Nanobody variants against a Bacteroidota nucleotidyltransferase domain protein

Target, a polymerase beta nucleotidyltransferase domain-containing protein from Bacteroidota: MSIAISKYKKRLDAIFRRHKVQRAYLFGSSLRKDFNKNSDLDFLIKFHDSLKDPVEKGEMWWNLHDSLRDLFRREVDLITENSLKNPYFIEELEENKKLIYGS

Starting binder, a 123-residue nanobody (VHH): EVQLVESGGGLVQPGGSLRLSCAASGFTKFFLLNIGWVRRAPGKGEELVARYLNNIDITYYADSVKGRFTISADISKNTAYLQMNSLRVEDTAVYYCARFKPLSGGKVIFDIWGQGTLVTVSS

Co-folded model of the target and the binder:
């Protein structure tokens, strides 16, 4: 069974907006049929381009990470699009992600 | 099974250089290679020397090594490195590479450790 994002939509949108997230996806175990209460949530995000200062970006990332853990009460893998380096993972991710916020 | 294996330790004179390697294996899904280098000198606690937070591509160095040590990686070899230059006697320690995960409140936890490699800086 997959996580029901609609249950969290309002709060999740507010969290992403407050942290200057341009777009966000779920991927990995978050989308699998065997998703359960012990599964991690895997988010791929892009910050808005106006967030350029590395110190500010790092702080925003940590705050966002904390907010998502608090909202979902589980472990969260939070990855930025700019940090993806492995071409094989990038290709697999493009086929196995679901847009949940922004564009 | 996930494993980390260090190599490259040894005896070196002050002012010398060493490069430590940390080869990662056994990862079966997307792997965020969040690698830290931790050292332990005799009779002292652990000191985080350097870490790379892959999630946002950010590197940290302890003040004691800043400008002398450099963390890097070769993704094609699943290997992280610690280049240690201008070595000093106080850098003598067992050096571990470890995978870490971010926790709430800006904390991290190191959950997979290598075996450690001894670096001795002595004239």
């Amino acid at each position: 069974m997959s996580i029901a994002i609609s249950k969290y939509k309002k709060r999740l949108d507010a969290i992403f907006r407050r942290h200057k997230v341009q777009r966000a996806y779920l991927f990995g175990s978050s989308l699998r049929k065997d998703f359960n209460k012990n599964s991690d949530l895997d988010f791929l995000i892009k910050f808005h381009d106006s967030l350029k200062d590395p110190v500010e970006k790092g702080e925003m990332w940590w705050n966002l990470h904390d907010s998502l853990r608090d909202l979902f009460r589980r472990e969260v893998d939070l990855i930025t699009e700019n940090s993806l380096k492995n071409p094989y993972f990038i290709e697999e991710l493009e086929e196995n992600k679901k847009l949940i916020y922004g564009s | 099974e996930v494993q980390l294996v260090e190599s490259g330790g040894g005896l070196v004179q002050p002012g010398g250089s060493l490069r430590l390697s940390c080869a990662a294996s056994g990862f079966t899904k997307f792997f965020l290679l969040n690698i830290g280098w931790v050292r332990r000198a005799p009779g002292k606690g652990e000191e985080l020397v350097a870490r790379y937070l892959n999630n946002i591509d950010i590197t940290y160095y302890a003040d004691s090594v800043k400008g002398r040590f450099t963390i890097s990686a070769d993704i094609s070899k699943n290997t992280a490195y610690l280049q240690m230059n201008s070595l000093r006697v106080e850098d003598t320690a067992v050096y571990y590479c470890a995978r870490f995960k971010p926790l709430s409140g800006g904390k991290v936890i190191f959950d997979i450790w290598g075996q450690g490699t001894l670096v001795t800086v002595s004239s």

The target site combines a helical face carrying W61, W62, H65, D66 and R69, a strand from D77 to T80, and nearby S83, K85 and F89. At the start, the binder's CDR1 rests against target I79 and F89, CDR2 spans the strand and both tryptophans, and CDR3 lies along the helix.

Every structure here is a model, and every binding outcome is a prediction drawn from it, not a measurement. All mutations are in the binder, and each candidate is compared with the current lead, initially the starting design. Numbering is sequential along each chain, not by an antibody scheme.

I56Y is a predicted impairment to binding. In CDR2, I56 sits against target K57, W61 and T80, whereas the tyrosine variant cannot be placed reliably. The ring may be too bulky for a space that suits a compact hydrophobic side chain.

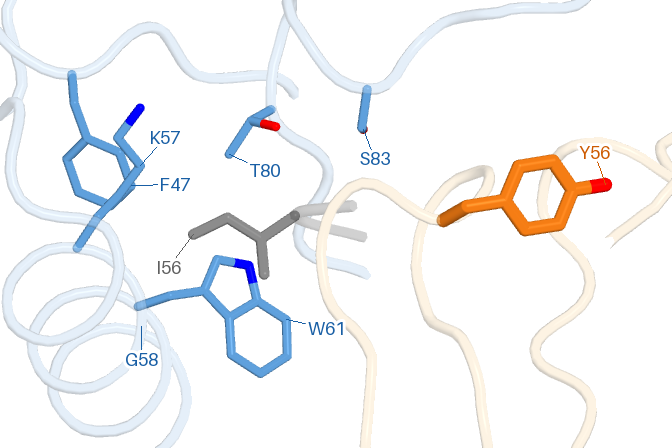
I56Y laid onto the earlier design's pose, with the old side chain gray, the new one orange and target residues, including K57, W61 and T80, blue. In every panel, a dashed line is a polar contact in that particular model; the discussion ignores those that don't recur across predictions.

With N54S, the current lead is predicted to be outperformed. Both residues hydrogen-bond to target S83 through the CDR2 backbone, so the contacts do not explain the gain, though the smaller serine may fit the loop more easily. N54S is carried forward.

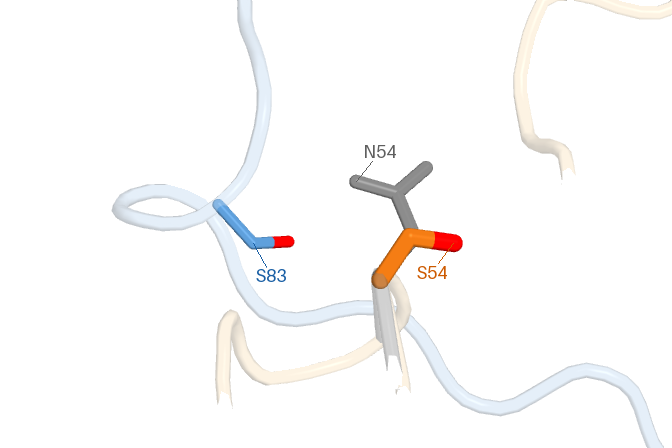
N54S beside target S83.

The expected effect of S104G is that binding gets neither stronger nor weaker. Glycine gives up this CDR3 serine's hydrogen bond to target R69, and binder P102 loses its packing with target H65. Neither contact seems essential, and the lead keeps serine.

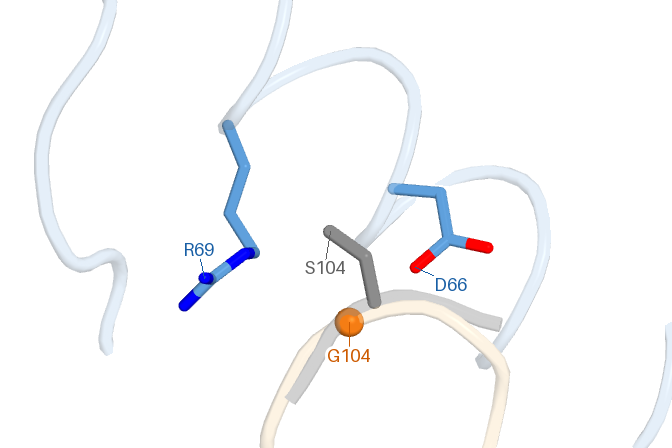
S104G with target D66 and R69.

Predicted binding after K107R is stronger. Lysine and arginine are both positive, and each only grazes target W62 from CDR3, so no new contact accounts for the result. This candidate becomes the current lead.

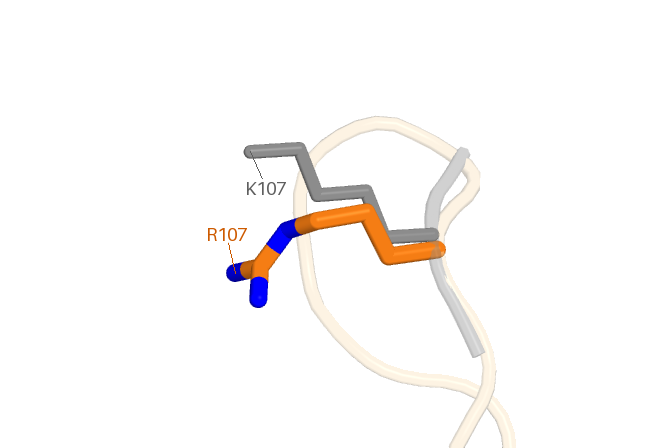
K107R, with no target residue near enough to draw.

Variant N55I is predicted to be sharply affinity-lowering. In CDR2, N55 lies against target W61, hydrogen-bonds to the backbone of target L78, and uses its own backbone to bond with target T80 and S83. Isoleucine yields no dependable model of the complex, perhaps because its branched, nonpolar side chain cannot make the bond to L78.

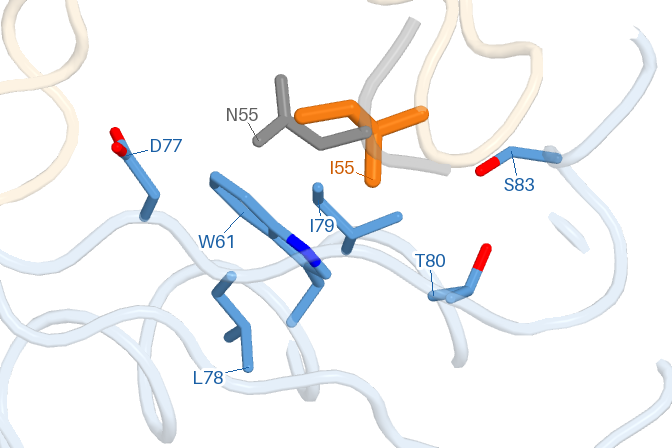
N55I among target W61, L78, T80 and S83.

With F30P in place, the binder is expected to bind better. Proline keeps the contact that phenylalanine makes with target F89, so an aromatic ring appears unnecessary here. Its restricted backbone may steady CDR1, though the contacts alone do not show why it helps. F30P joins N54S and K107R in the current lead.

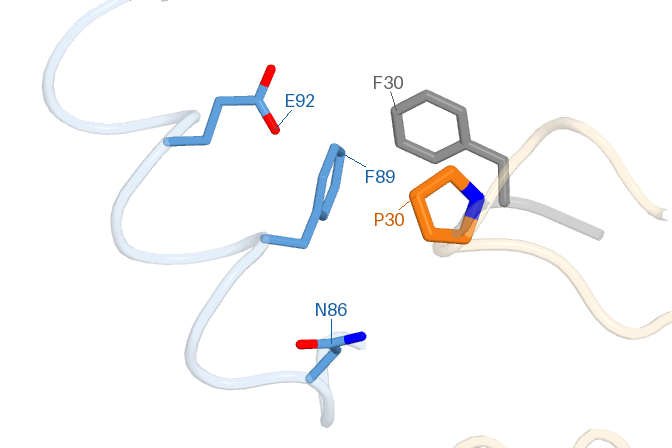
F30P near target N86, F89 and E92.

R107A is a probable wash. Alanine, like arginine, only brushes target W62. Since removing the long charged side chain has no clear cost, the earlier gain may owe more to losing lysine than to anything arginine supplies. R107 stays.

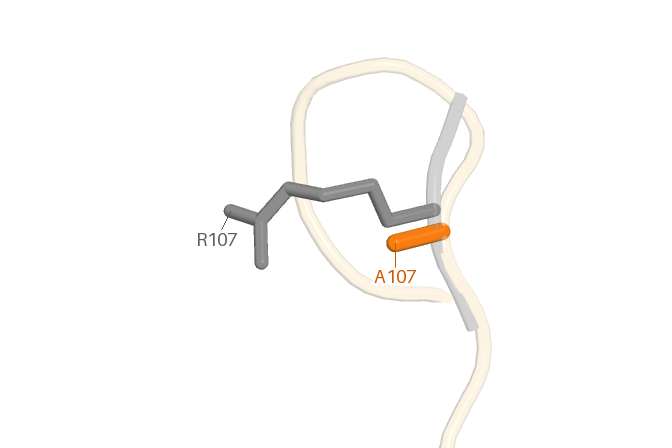
R107A, with no target residue within drawing range.

If L53I goes ahead, the current lead is predicted to remain the better binder by far. L53 in CDR2 touches both target W61 and W62, while isoleucine reaches only W62. Binder Y60 also loses its hydrogen bond to that tryptophan, although binder S54 gains a backbone bond to target S83. The two side chains are isomers, so shape seems to matter as well as hydrophobicity.

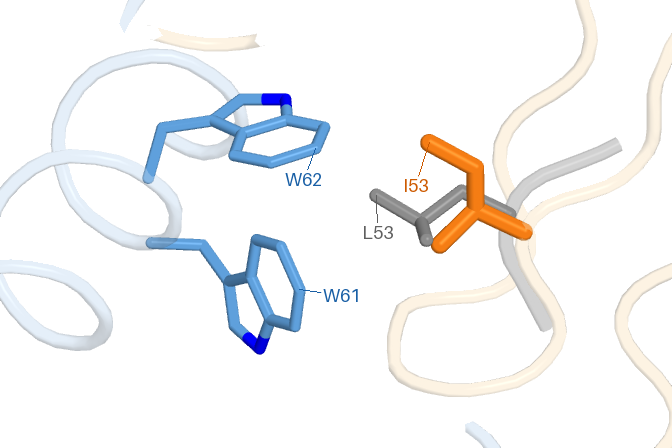
L53I against target W61 and W62.

F31Y is expected to leave binding about where it is. Either ring at this CDR1 position nestles against target F27, I79 and F89. Tyrosine drops the contact with target D77, and binder K29 loses its salt bridge to target D42, but the retained hydrophobic packing appears sufficient. The lead keeps F31.

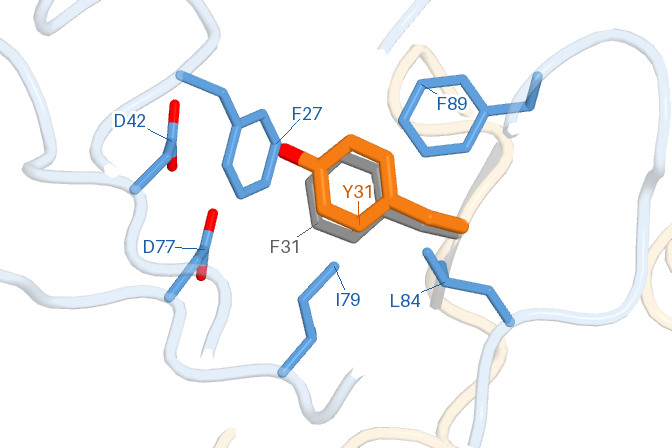
F31Y with target F27, D42, D77, I79 and F89.

Modelled binding after I58K is much weaker. I58 in CDR2 hardly meets target P54 and G58, whereas lysine presses against P54 and hydrogen-bonds to its backbone. Meanwhile the bond from binder Y60 to target W62 disappears. The new contacts may come at the price of partly burying a charge or shifting the loop.

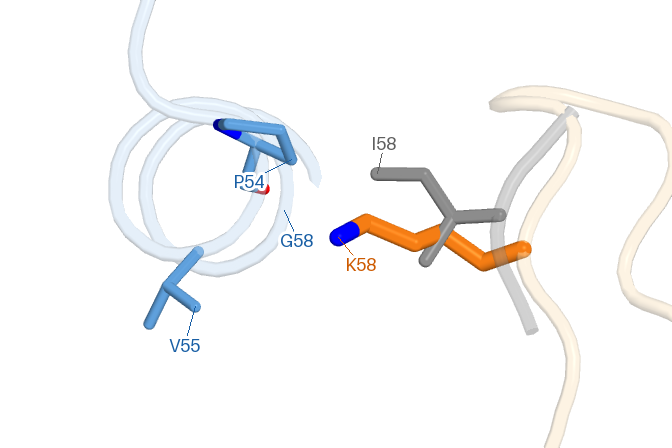
I58K near target P54, V55 and G58.

Variant I56P is computed to lower affinity greatly. Proline still contacts target W61 and T80, but neighboring binder N55 loses its packing with W61 and trades its bond to the target L78 backbone for one to the T80 backbone. Binder P30 leaves target F89, while binder P102 gains target H65. Proline plausibly bends CDR2 enough to misplace N55.

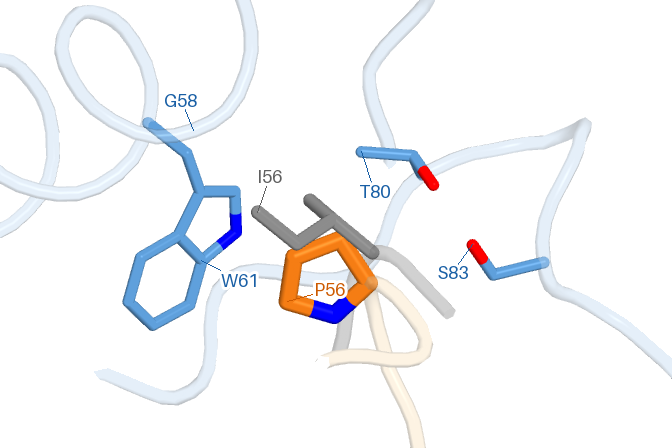
I56P with target G58, W61, T80 and S83.

With R107M in place, predicted binding is about the same. Methionine makes only glancing contact with target W62, as arginine does. Together with the alanine result, this suggests that the position needs no positive charge. The lead is unchanged.

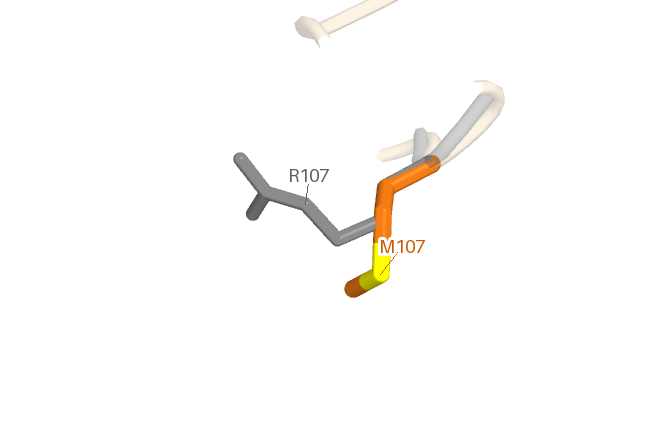
R107M, with no target residue close enough to appear.

S104D is a probable draw with the current lead. The serine's hydrogen bond to target R69 becomes a salt bridge, but aspartate also sits near the negative target D66, so attraction and repulsion may cancel. Elsewhere, binder S54 gains a bond to target S83 and binder Y60 loses one to target W62. Serine stays.

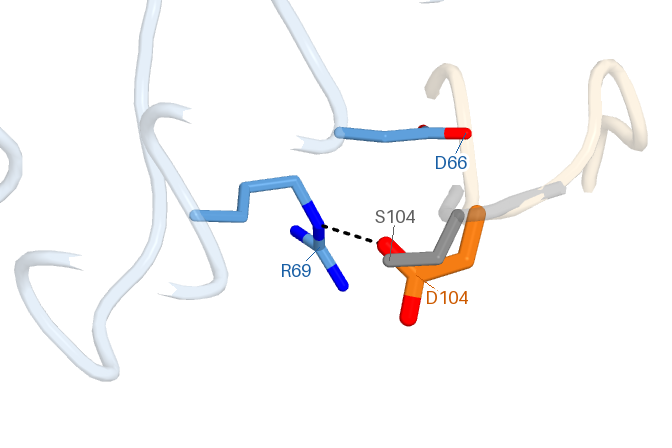
S104D alongside target D66 and R69.

Against G106I, the current lead is predicted to be far the better binder. Glycine in CDR3 only skims target W62 and D66. Isoleucine adds packing against W62, but the hydrogen bonds from binder Y60 to target W62 and binder S104 to target R69 both vanish. The loop may need glycine's small size or backbone freedom.

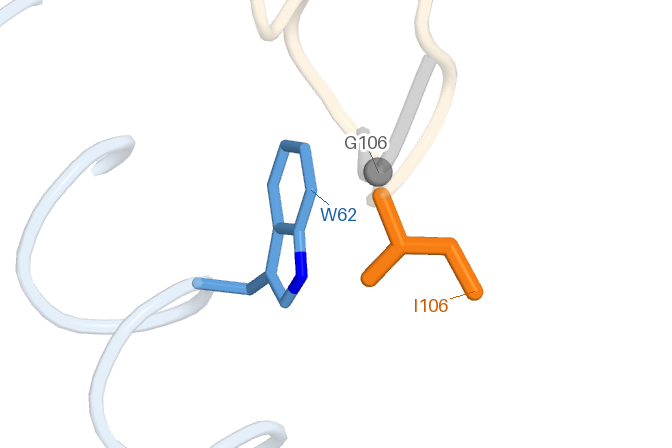
G106I next to target W62.

The predicted effect of N55D is that binding gets weaker. Aspartate keeps the packing with target W61 and I79, but it lacks the amide hydrogen to donate to the target L78 backbone and brings a negative charge close to target D77. New contacts from binder L32 to target I79 and binder S54 to target S83 apparently do not compensate.

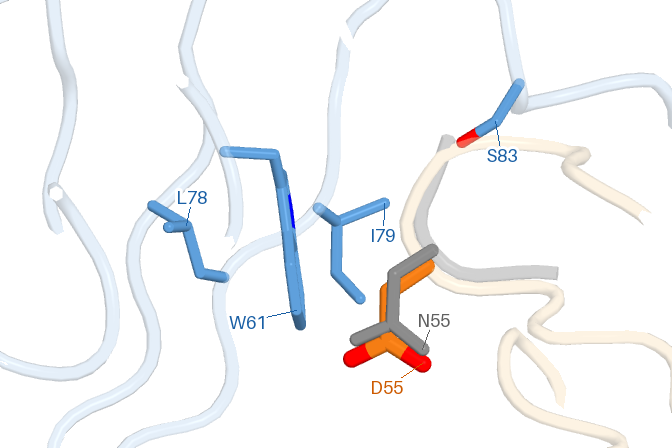
N55D with target W61, L78, I79 and S83.

Computed binding after N55Q is weaker. Glutamine retains an amide and the backbone bonds to target T80 and S83, yet it rests against target L78 without hydrogen-bonding to it. Its extra methylene probably carries the amide out of position. Binder I56 and P102 gain packing with target K57 and H65 respectively, while binder Y60 loses its bond to target W62.

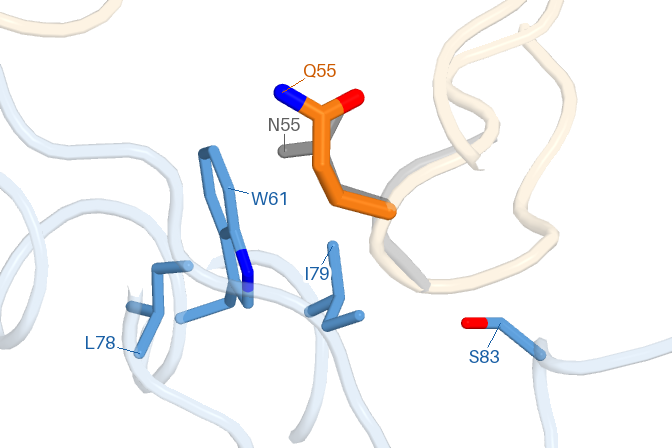
N55Q amid target W61, L78, I79 and S83.

Variant P102K is predicted to be strongly affinity-lowering. P102 in CDR3 lies against target W61 and W62, and with lysine no trustworthy binding arrangement emerges. A flexible, charged chain is presumably a poor substitute for a compact ring that both shapes the loop and covers the tryptophans.

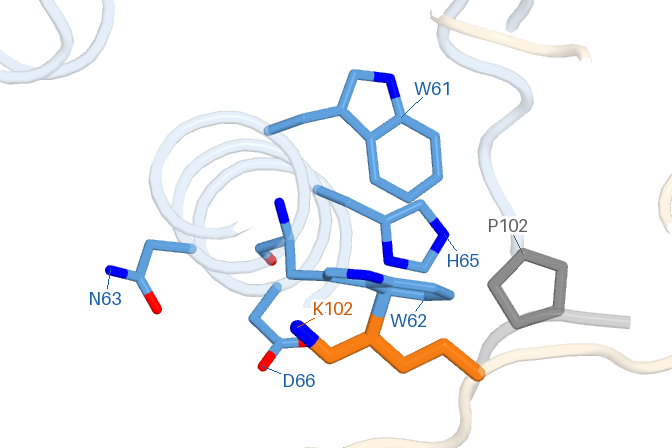
P102K with target W61, W62, H65 and D66.

With N55Y in place, the binder is expected to bind far worse. Tyrosine spreads over target W61 and D77 through I79 and hydrogen-bonds to D77, but the bond to the L78 backbone is gone. In CDR1, K29 loses its salt bridge to target D40 and its packing with target D77, and P30 parts from target F89. Despite added packing at target K85 and H65, the large ring seems to disturb the fit.

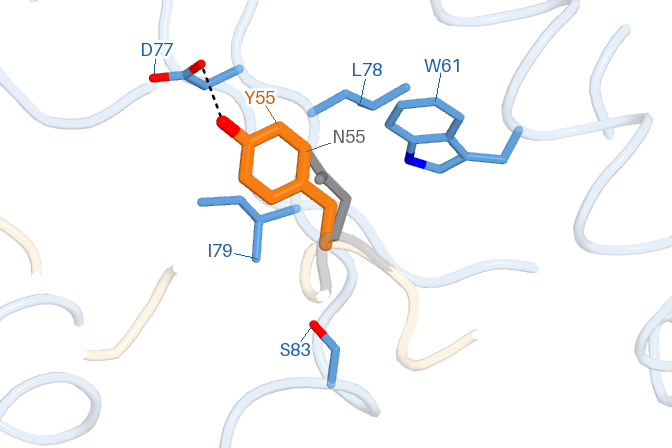
N55Y beside target W61, D77, L78 and I79.

The best design overall carries F30P, N54S and K107R. It is predicted to bind far better than the start, and its interface is modelled with confidence.

Final sequence: EVQLVESGGGLVQPGGSLRLSCAASGFTKPFLLNIGWVRRAPGKGEELVARYLSNIDITYYADSVKGRFTISADISKNTAYLQMNSLRVEDTAVYYCARFKPLSGGRVIFDIWGQGTLVTVSS

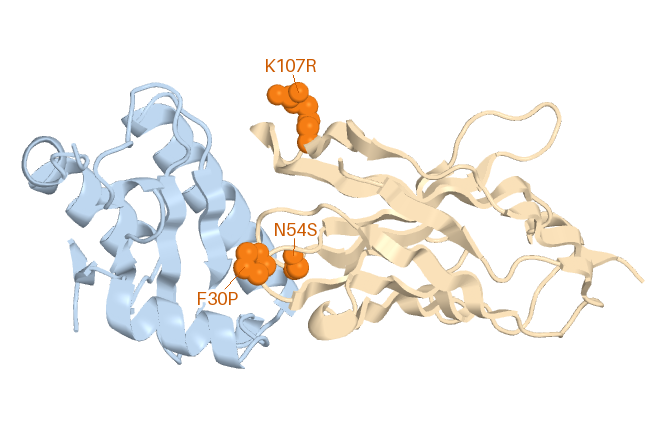
The whole final complex, with the target pale blue, the binder pale orange and the side chains that differ from the start as orange spheres.

The predictions favor a binder that covers target W61 and W62 with closely fitting nonpolar side chains, namely L53, I56 and P102, and meets the target strand with N55. Asparagine appears to have the right length and hydrogen-bond donor for the target L78 backbone, and it outranks all four replacements tried. In CDR1, the predictions favor proline at 30 and accept either phenylalanine or tyrosine at 31, against target F27, I79 and F89. In CDR2, serine is preferred to asparagine at 54. The final model also pairs binder K29 with target D40, D42 and D77, binder D57 with target K85, and binder Y60 with target W62, though no candidate mutates these residues.

Binder position 104 tolerates serine, glycine or aspartate, and 107 does about equally well with arginine, alanine or methionine. The predictions disfavor lysine at 58, 102 or 107, isoleucine at 53 or in place of G106, and tyrosine or proline at 56. They generally favor preserving the fit of the loops over adding a local contact that disturbs others.